The starting design is a 126-residue nanobody set against a protein from unclassified Planctomycetota that contains a putative MazG NTP pyrophosphohydrolase catalytic core domain. All structures and binding effects here are model predictions, and experiments might show otherwise.

Target sequence: MPETITRLEYEKFLSLAPTNLLEQVGDRLSAIADELPEGSADLDILLTMLLMLGKEYQLRQIEPLWRKARRFTIRNSDTFKQIGKIAACIGAGFILGASMDD

Starting nanobody: QVQLVESGGGLVQAGGSLRLSCAASGRTSFIFVMGWFRQAPGKEREIVGAINVKTGSTYYADSVRGRVTISRDYAQNTVYLQMNSLKPEDTAVYYCAATFEPDPDSLRRPSDYGYWGQGTQVTVSS

A model of the two together, with the target as the first chain:
């Protein structure tokens, strides 16, 4: 597993992951944030990840059926593997890389 | 999703102090800001102050500046509103609110908050 994850990988994860996995990842990110020093760069990155996750979670609470259906249509075995990989990386404490703009 | 429960309201004499608590439960990991609002009889709900529960940064409305402090316990599921030098004008129902948005300085209107408690009455007698 890489030491960091890319923004593209994280954005794909947010768009495609099941909502309950978003909840679990949110809990993990929050737990990691509690262990990081105030003002550290790693904390800033992690809080940005948590904000991105929270915004997707809110959208899902009010999303129209076509958005849910599109997510279902796009999922396949390759995207499931990518979703699981990113969740595992976050579970291990990996955060966005500093040069992850692709 | 998120449930907020206020406590600590009651009757207090002018000049006195009171500490309100707001306990959050449910999907609290996504909460960035918790705010305190109040609504006096016949008036609109107005902000008292807010805290980013992940960074500790705070905002206080001018009407209460210097008389209130918002703080958070280390578990970050409870915030407090300490009110000192209370005046009869502070009589109101006090509400706790929460949002996933991160900047307490920008989140001053009730419409900025998605989650609300049922409120606790504070009455300041002269």
């Amino acid at each position: 597993m890489p030491e960091t994850i890319t923004r593209l990988e994280y954005e794909k994860f947010l768009s495609l992951a099941p909502t309950n996995l978003l909840e679990q990842v949110g809990d993990r990110l929050s737990a990691i944030a509690d262990e990081l020093p105030e003002g550290s760069a790693d904390l800033d990155i992690l809080l940005t990840m948590l904000l991105m996750l929270g915004k997707e979670y809110q959208l899902r609470q009010i999303e129209p059926l076509w958005r849910k259906a599109r997510r279902f249509t796009i999922r396949n075995s390759d995207t499931f593997k990518q979703i699981g990989k990113i969740a595992a990386c976050i579970g291990a404490g990996f955060i966005l890389g500093a040069s992850m703009d692709d | 999703q998120v449930q907020l429960v206020e406590s600590g309201g009651g009757l207090v004499q002018a000049g006195g102090s009171l500490r309100l608590s707001c306990a959050a439960s449910g999907r609290t990991s996504f909460i960035f800001v918790m705010g305190w609002f109040r609504q006096a009889p016949g008036k609109e709900r107005e902000i008292v102050g807010a805290i980013n529960v992940k960074t500790g940064s705070t905002y206080y409305a001018d009407s209460v500046r210097g008389r209130v402090t918002i703080s958070r316990d280390y578990a970050q599921n409870t915030v407090y509103l300490q009110m000192n030098s209370l005046k009869p004008e502070d009589t109101a129902v006090y509400y706790c609110a929460a949002t996933f948005e991160p900047d307490p300085d920008s989140l001053r209107r009730p419409s900025d908050y998605g989650y609300w408690g049922q409120g606790t009455q504070v009455t300041v007698s002269s």

Numbering runs sequentially along each chain, not by an antibody scheme. The nanobody sits on a helical, leucine-rich surface. In CDR1, R27 forms a salt bridge with target D27 and touches E23 and Y57, while S29 hydrogen-bonds to D27. Binder F30 lies against target G26, L50, L53, G54 and Y57, and binder F32 against L47, L50 and L51. K54 in CDR2 reaches target L47 and L50. In CDR3, F100 rests on target G54 and Q58, and P102 on L51. Framework Q1 hydrogen-bonds to target Q61.

What does S29H/F30I do in CDR1? Predicted binding is much weaker. The model cannot place this design reliably, so its contacts are unknown. Histidine may not reproduce the serine's bond to target D27, and branched isoleucine may cover the leucines less well than a flat ring.

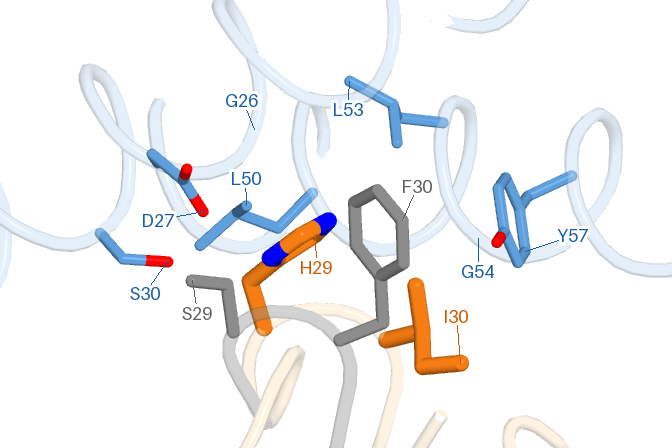
S29H/F30I near target D27, L50, L53 and Y57, with old side chains gray, new ones orange and target residues blue. Only one of the repeated predictions is pictured each time, with dashes for its possible hydrogen bonds; the discussion ignores those that don't recur across predictions.

How does P102G/P104I in CDR3 fare? It is predicted to bind more tightly and becomes the working design. G102 only grazes target L51, where the proline rested, and position 104 makes no lasting contact before or after. Binder K54 gains a hydrogen bond to target S30. The local contacts do not explain the gain, though removing two rigid prolines may let the loop settle differently.

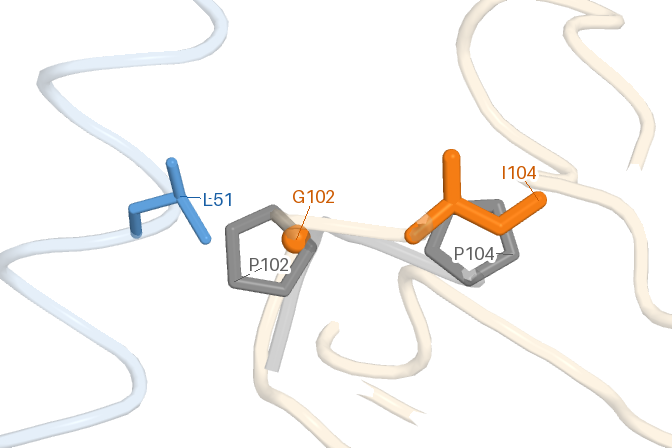
P102G/P104I with target L51.

What happens with F30W/T55V? This design is expected to be a stronger binder, and both changes are kept. W30 retains most of the phenylalanine's contacts, trades target G54 for E23, and hydrogen-bonds to D27. An indole plausibly suits this spot by offering both a broad nonpolar face and a hydrogen-bond donor. In CDR2, T55 brushed target E38 and L47, whereas V55 has no regular partner.

Elsewhere, binder S29 switches its bond from target D27 to S30, binder T99 bonds to Q58, and binder F100 reaches Y57. Binder R27 leaves Y57, and binder K54 loses its bond to S30.

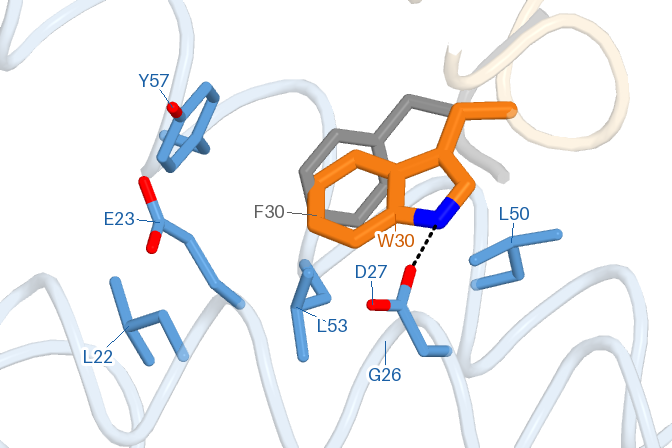
F30W among target E23, G26, D27, L50, L53 and Y57.

What comes of F32Y/E101R? It is predicted to bind far more weakly, with no dependable placement. Tyrosine may push a hydroxyl among target L47, L50 and L51, which offer it no side-chain partner. Arginine also reverses the charge at a position that skirts target K55.

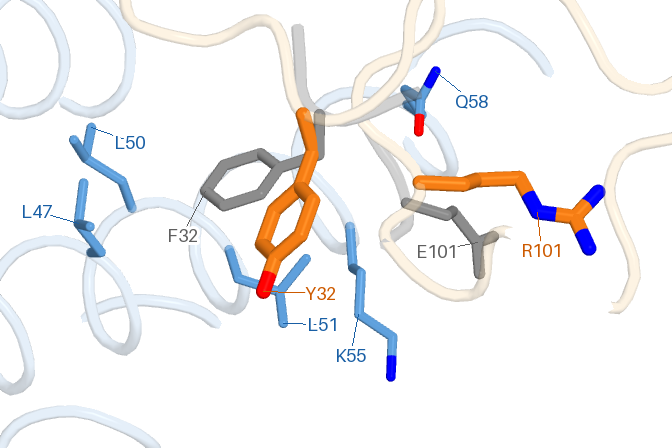
F32Y/E101R near target L47, L50, L51, K55 and Q58.

And F32Y/F100L? Predicted binding is much weaker, and the arrangement is uncertain. Besides the added hydroxyl at 32, the design loses the F100 ring, which lies over target G54, Y57 and Q58 while its backbone bonds to Q58. Glycine leaves a helix surface open, and a ring may cover it better than leucine.

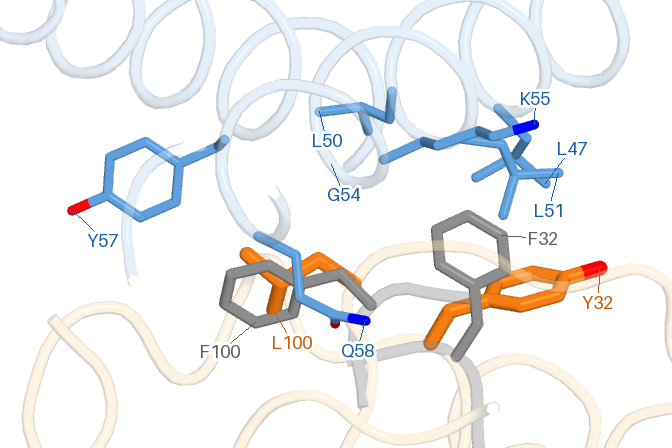
F32Y/F100L near target L47, L50, L51, G54, Y57 and Q58.

What is the effect of T99N/F100I in CDR3? The result is expected to be a far weaker binder, and the model finds no convincing fit. Both original residues hydrogen-bond to target Q58. Asparagine is polar but shaped differently from threonine, and isoleucine lacks the ring, so either could disturb that arrangement.

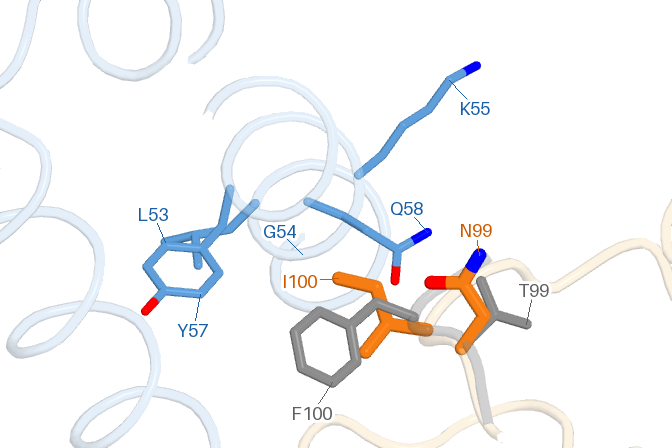
T99N/F100I laid onto the earlier design's pose, near target G54, Y57 and Q58.

How does S29L/G102L turn out? It is predicted to bind much more weakly, without a trustworthy structure. Leucine at 29 gives up the serine's hydrogen bond to target S30. At 102, a bulky side chain could crowd target L51 or restrict the loop.

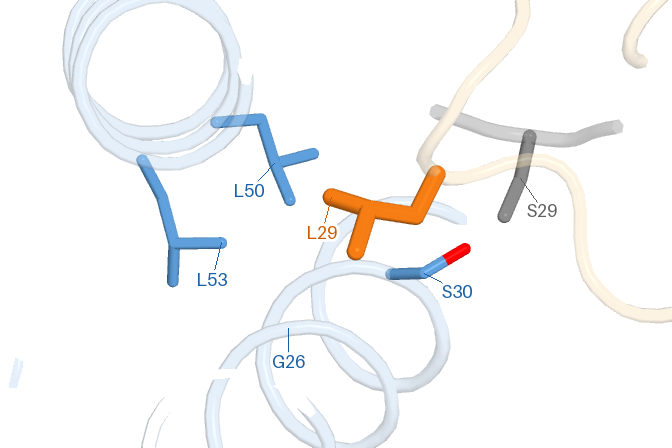
S29L near target G26, S30, L50 and L53.

What about F32S/G114Y? Predicted binding is far weaker, and the docking is unresolved. Serine is too small and polar to cover the leucines as F32 does. Tyrosine adds bulk in CDR3 where glycine only brushed target Q58, and this could also contribute.

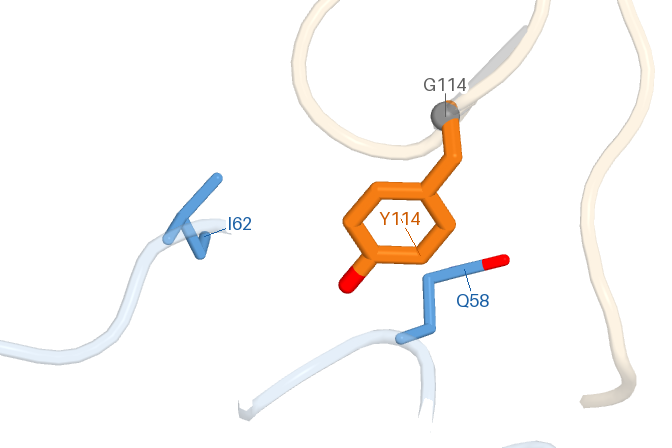
G114Y laid onto the earlier design's pose, near target Q58 and I62.

What does S29M/E101D bring? Predicted binding is stronger, and this becomes the working design. M29 replaces the hydrogen bond to target S30 with close contact against S30, A33 and L50, which its flexible, nonpolar chain seems to suit. E101 only skimmed target L51, K55 and Q58, whereas the shorter D101 sits against K55, a reasonable neighbor for an acid. Binder W30 adds a bond to target S30 and regains G54. The two changes cannot be credited separately.

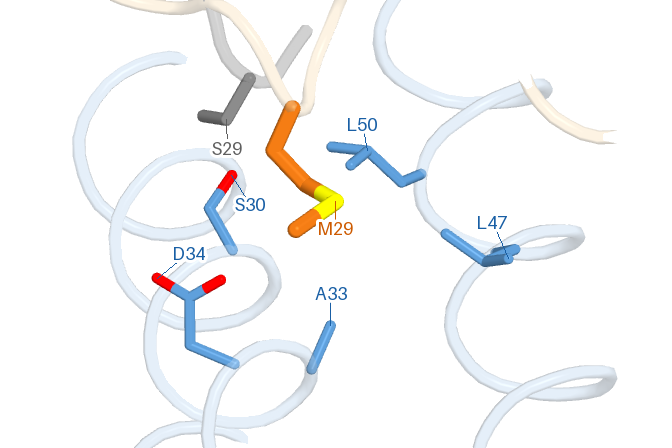
S29M near target S30, A33, L47 and L50.

How does the working design take F32Y/T99I? It is expected to become a much weaker binder, with no reliable position on the target. Isoleucine lacks the hydroxyl that lets T99 bond to target Q58, while tyrosine again brings a polar group to the leucine patch.

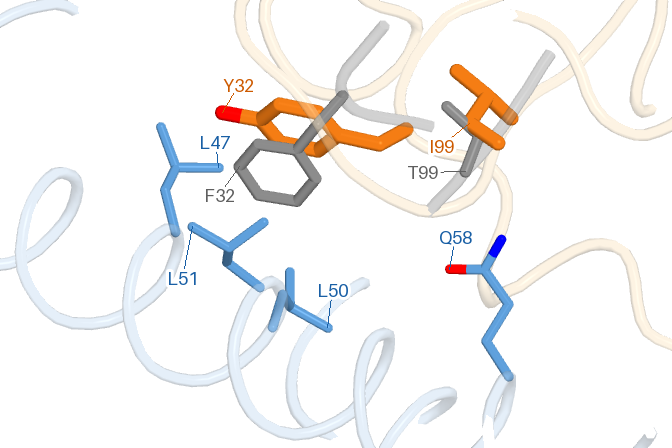
F32Y/T99I near target L47, L50, L51 and Q58.

What follows from W30F/S106L? This design is predicted to bind far more weakly. F30 still covers target G26, L50, L53, G54 and Y57, but loses E23 and the hydrogen bonds to D27 and S30. Binder T99 and F100 lose their bonds to Q58, and F100 leaves Y57. New contacts from binder M29 to target G26 and D27, and from binder K54 to L47, apparently do not compensate.

Position 106 in CDR3 has no consistent contact either way. Together with the earlier F30W design, this points toward the tryptophan, although an indirect effect of L106 remains possible.

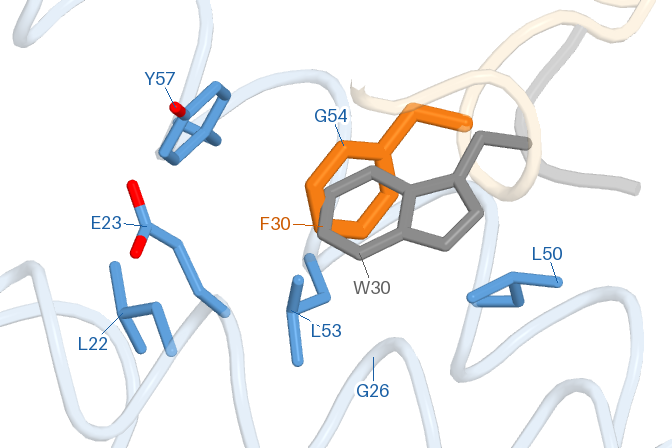
W30F among target E23, G26, L50, L53, G54 and Y57.

Where does R27M/M29F lead? Predicted binding is much weaker, and no clear complex emerges. Methionine at 27 cannot keep the salt bridge to target D27 or offer a positive charge to E23. A rigid ring at 29 may also fit less easily beside target S30 and A33.

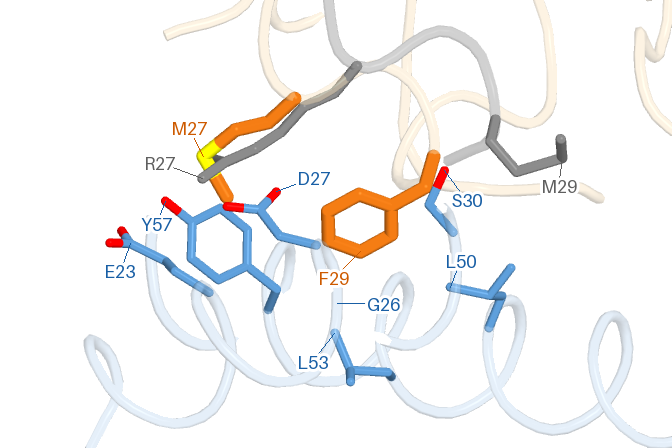
R27M/M29F near target E23, D27, S30 and L50.

How does M29E/W30N compare? It is expected to be a far weaker binder, and its placement is doubtful. Both residues it replaces cover target L50. Glutamate brings negative charge toward a helix carrying D27 and D34, and asparagine, though able to hydrogen-bond, lacks the indole's broad surface.

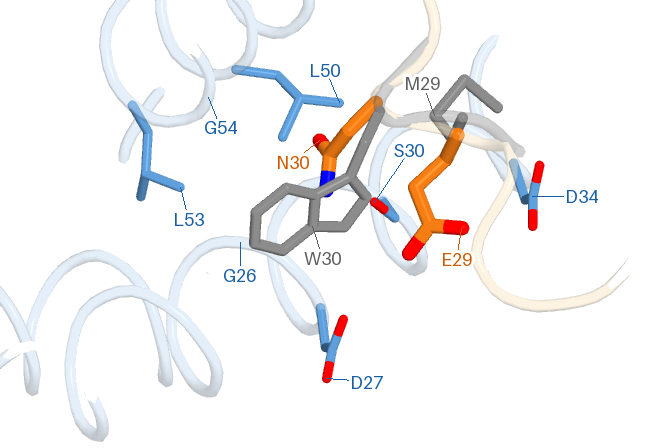
M29E/W30N laid onto the earlier design's pose, near target D27, S30, D34, L50 and L53.

What does T99N/F100I do now that M29 and D101 are present? Again the design is predicted to bind much more weakly and has no secure fit. The newer contacts do not appear to offset changing the residues that hold target Q58 and Y57.

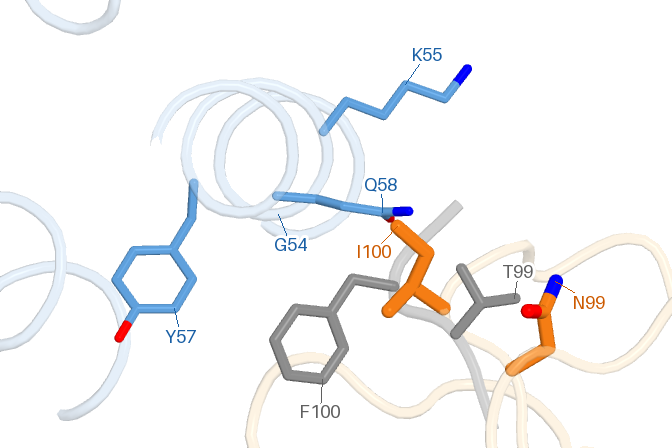
T99N/F100I near target G54, K55, Y57 and Q58.

And F32G/G102I? Predicted binding is far weaker, with the structure left uncertain. Glycine removes the side chain covering target L47, L50 and L51. Isoleucine adds bulk near L51, but from another loop, where it may be a poor substitute or an obstacle.

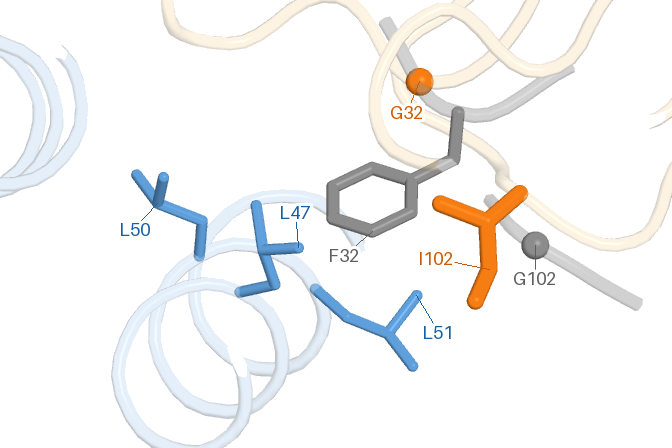
F32G/G102I near target L47, L50 and L51.

What results from F32N/F100L? The design is expected to be a much weaker binder, and the model cannot dock it with confidence. Two rings go at once, leaving a polar amide for the target's leucines and a smaller side chain for its G54 and Y57.

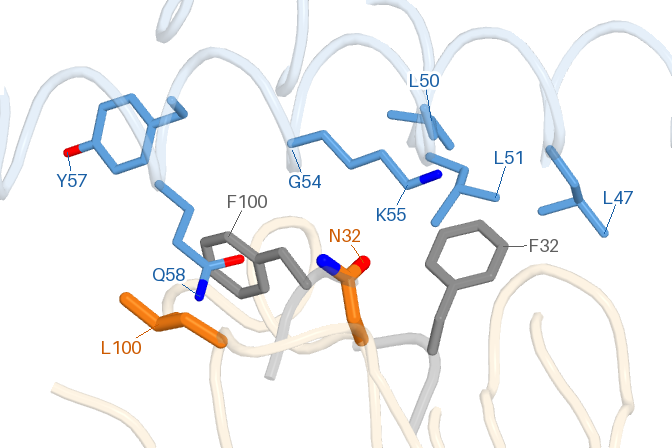
F32N/F100L near target L47, L50, L51, G54, Y57 and Q58.

How does F32Y/D101E fare? It is predicted to bind far more weakly, again with no dependable placement. Glutamate keeps the negative charge beside target K55 and was present in earlier working designs, so suspicion falls mainly on tyrosine, although F32Y is never tested alone.

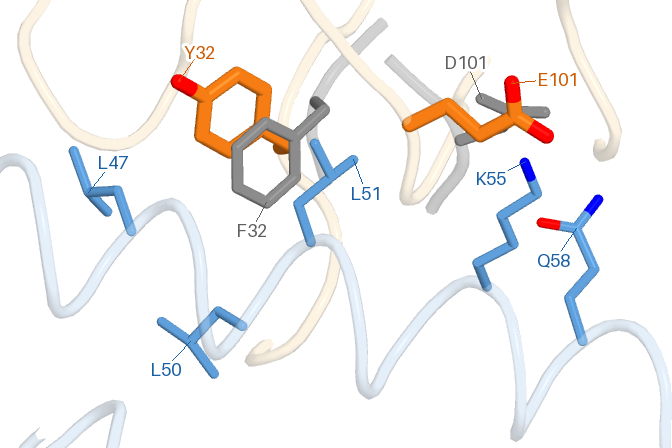
F32Y/D101E near target L47, L50, L51, K55 and Q58.

The best design overall carries S29M/F30W/T55V/E101D/P102G/P104I. It is predicted to bind much more tightly than the start, and its modelled interface is confident.

Final nanobody: QVQLVESGGGLVQAGGSLRLSCAASGRTMWIFVMGWFRQAPGKEREIVGAINVKVGSTYYADSVRGRVTISRDYAQNTVYLQMNSLKPEDTAVYYCAATFDGDIDSLRRPSDYGYWGQGTQVTVSS

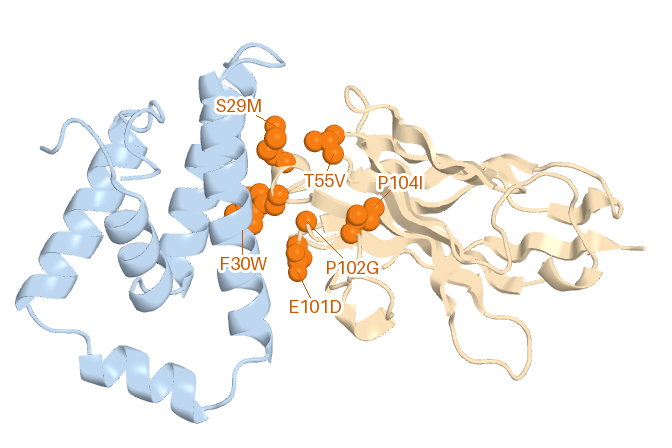
The whole final complex, with the target pale blue, the binder pale orange and side chains that differ from the start as orange spheres.

The predictions favor a binder that covers the target's leucines and open glycine surfaces with aromatic rings, flanked by polar contacts. Position 30 prefers tryptophan, which spans target L50, L53 and Y57 while bonding to D27 and S30. Phenylalanine suits position 32, on L47, L50 and L51, and position 100, on G54, Y57 and Q58. Around these sit arginine at 27 for target D27, methionine at 29 for A33 and L50, threonine at 99 for Q58, and aspartate at 101 beside K55.

The predictions disfavor small or polar replacements at 32, even tyrosine, along with non-aromatic residues at 30 or 100, bulky branched residues at 102, and loss of the bonds to target D27 and Q58. Because every change is tested in a pair, these single-position preferences remain inferences.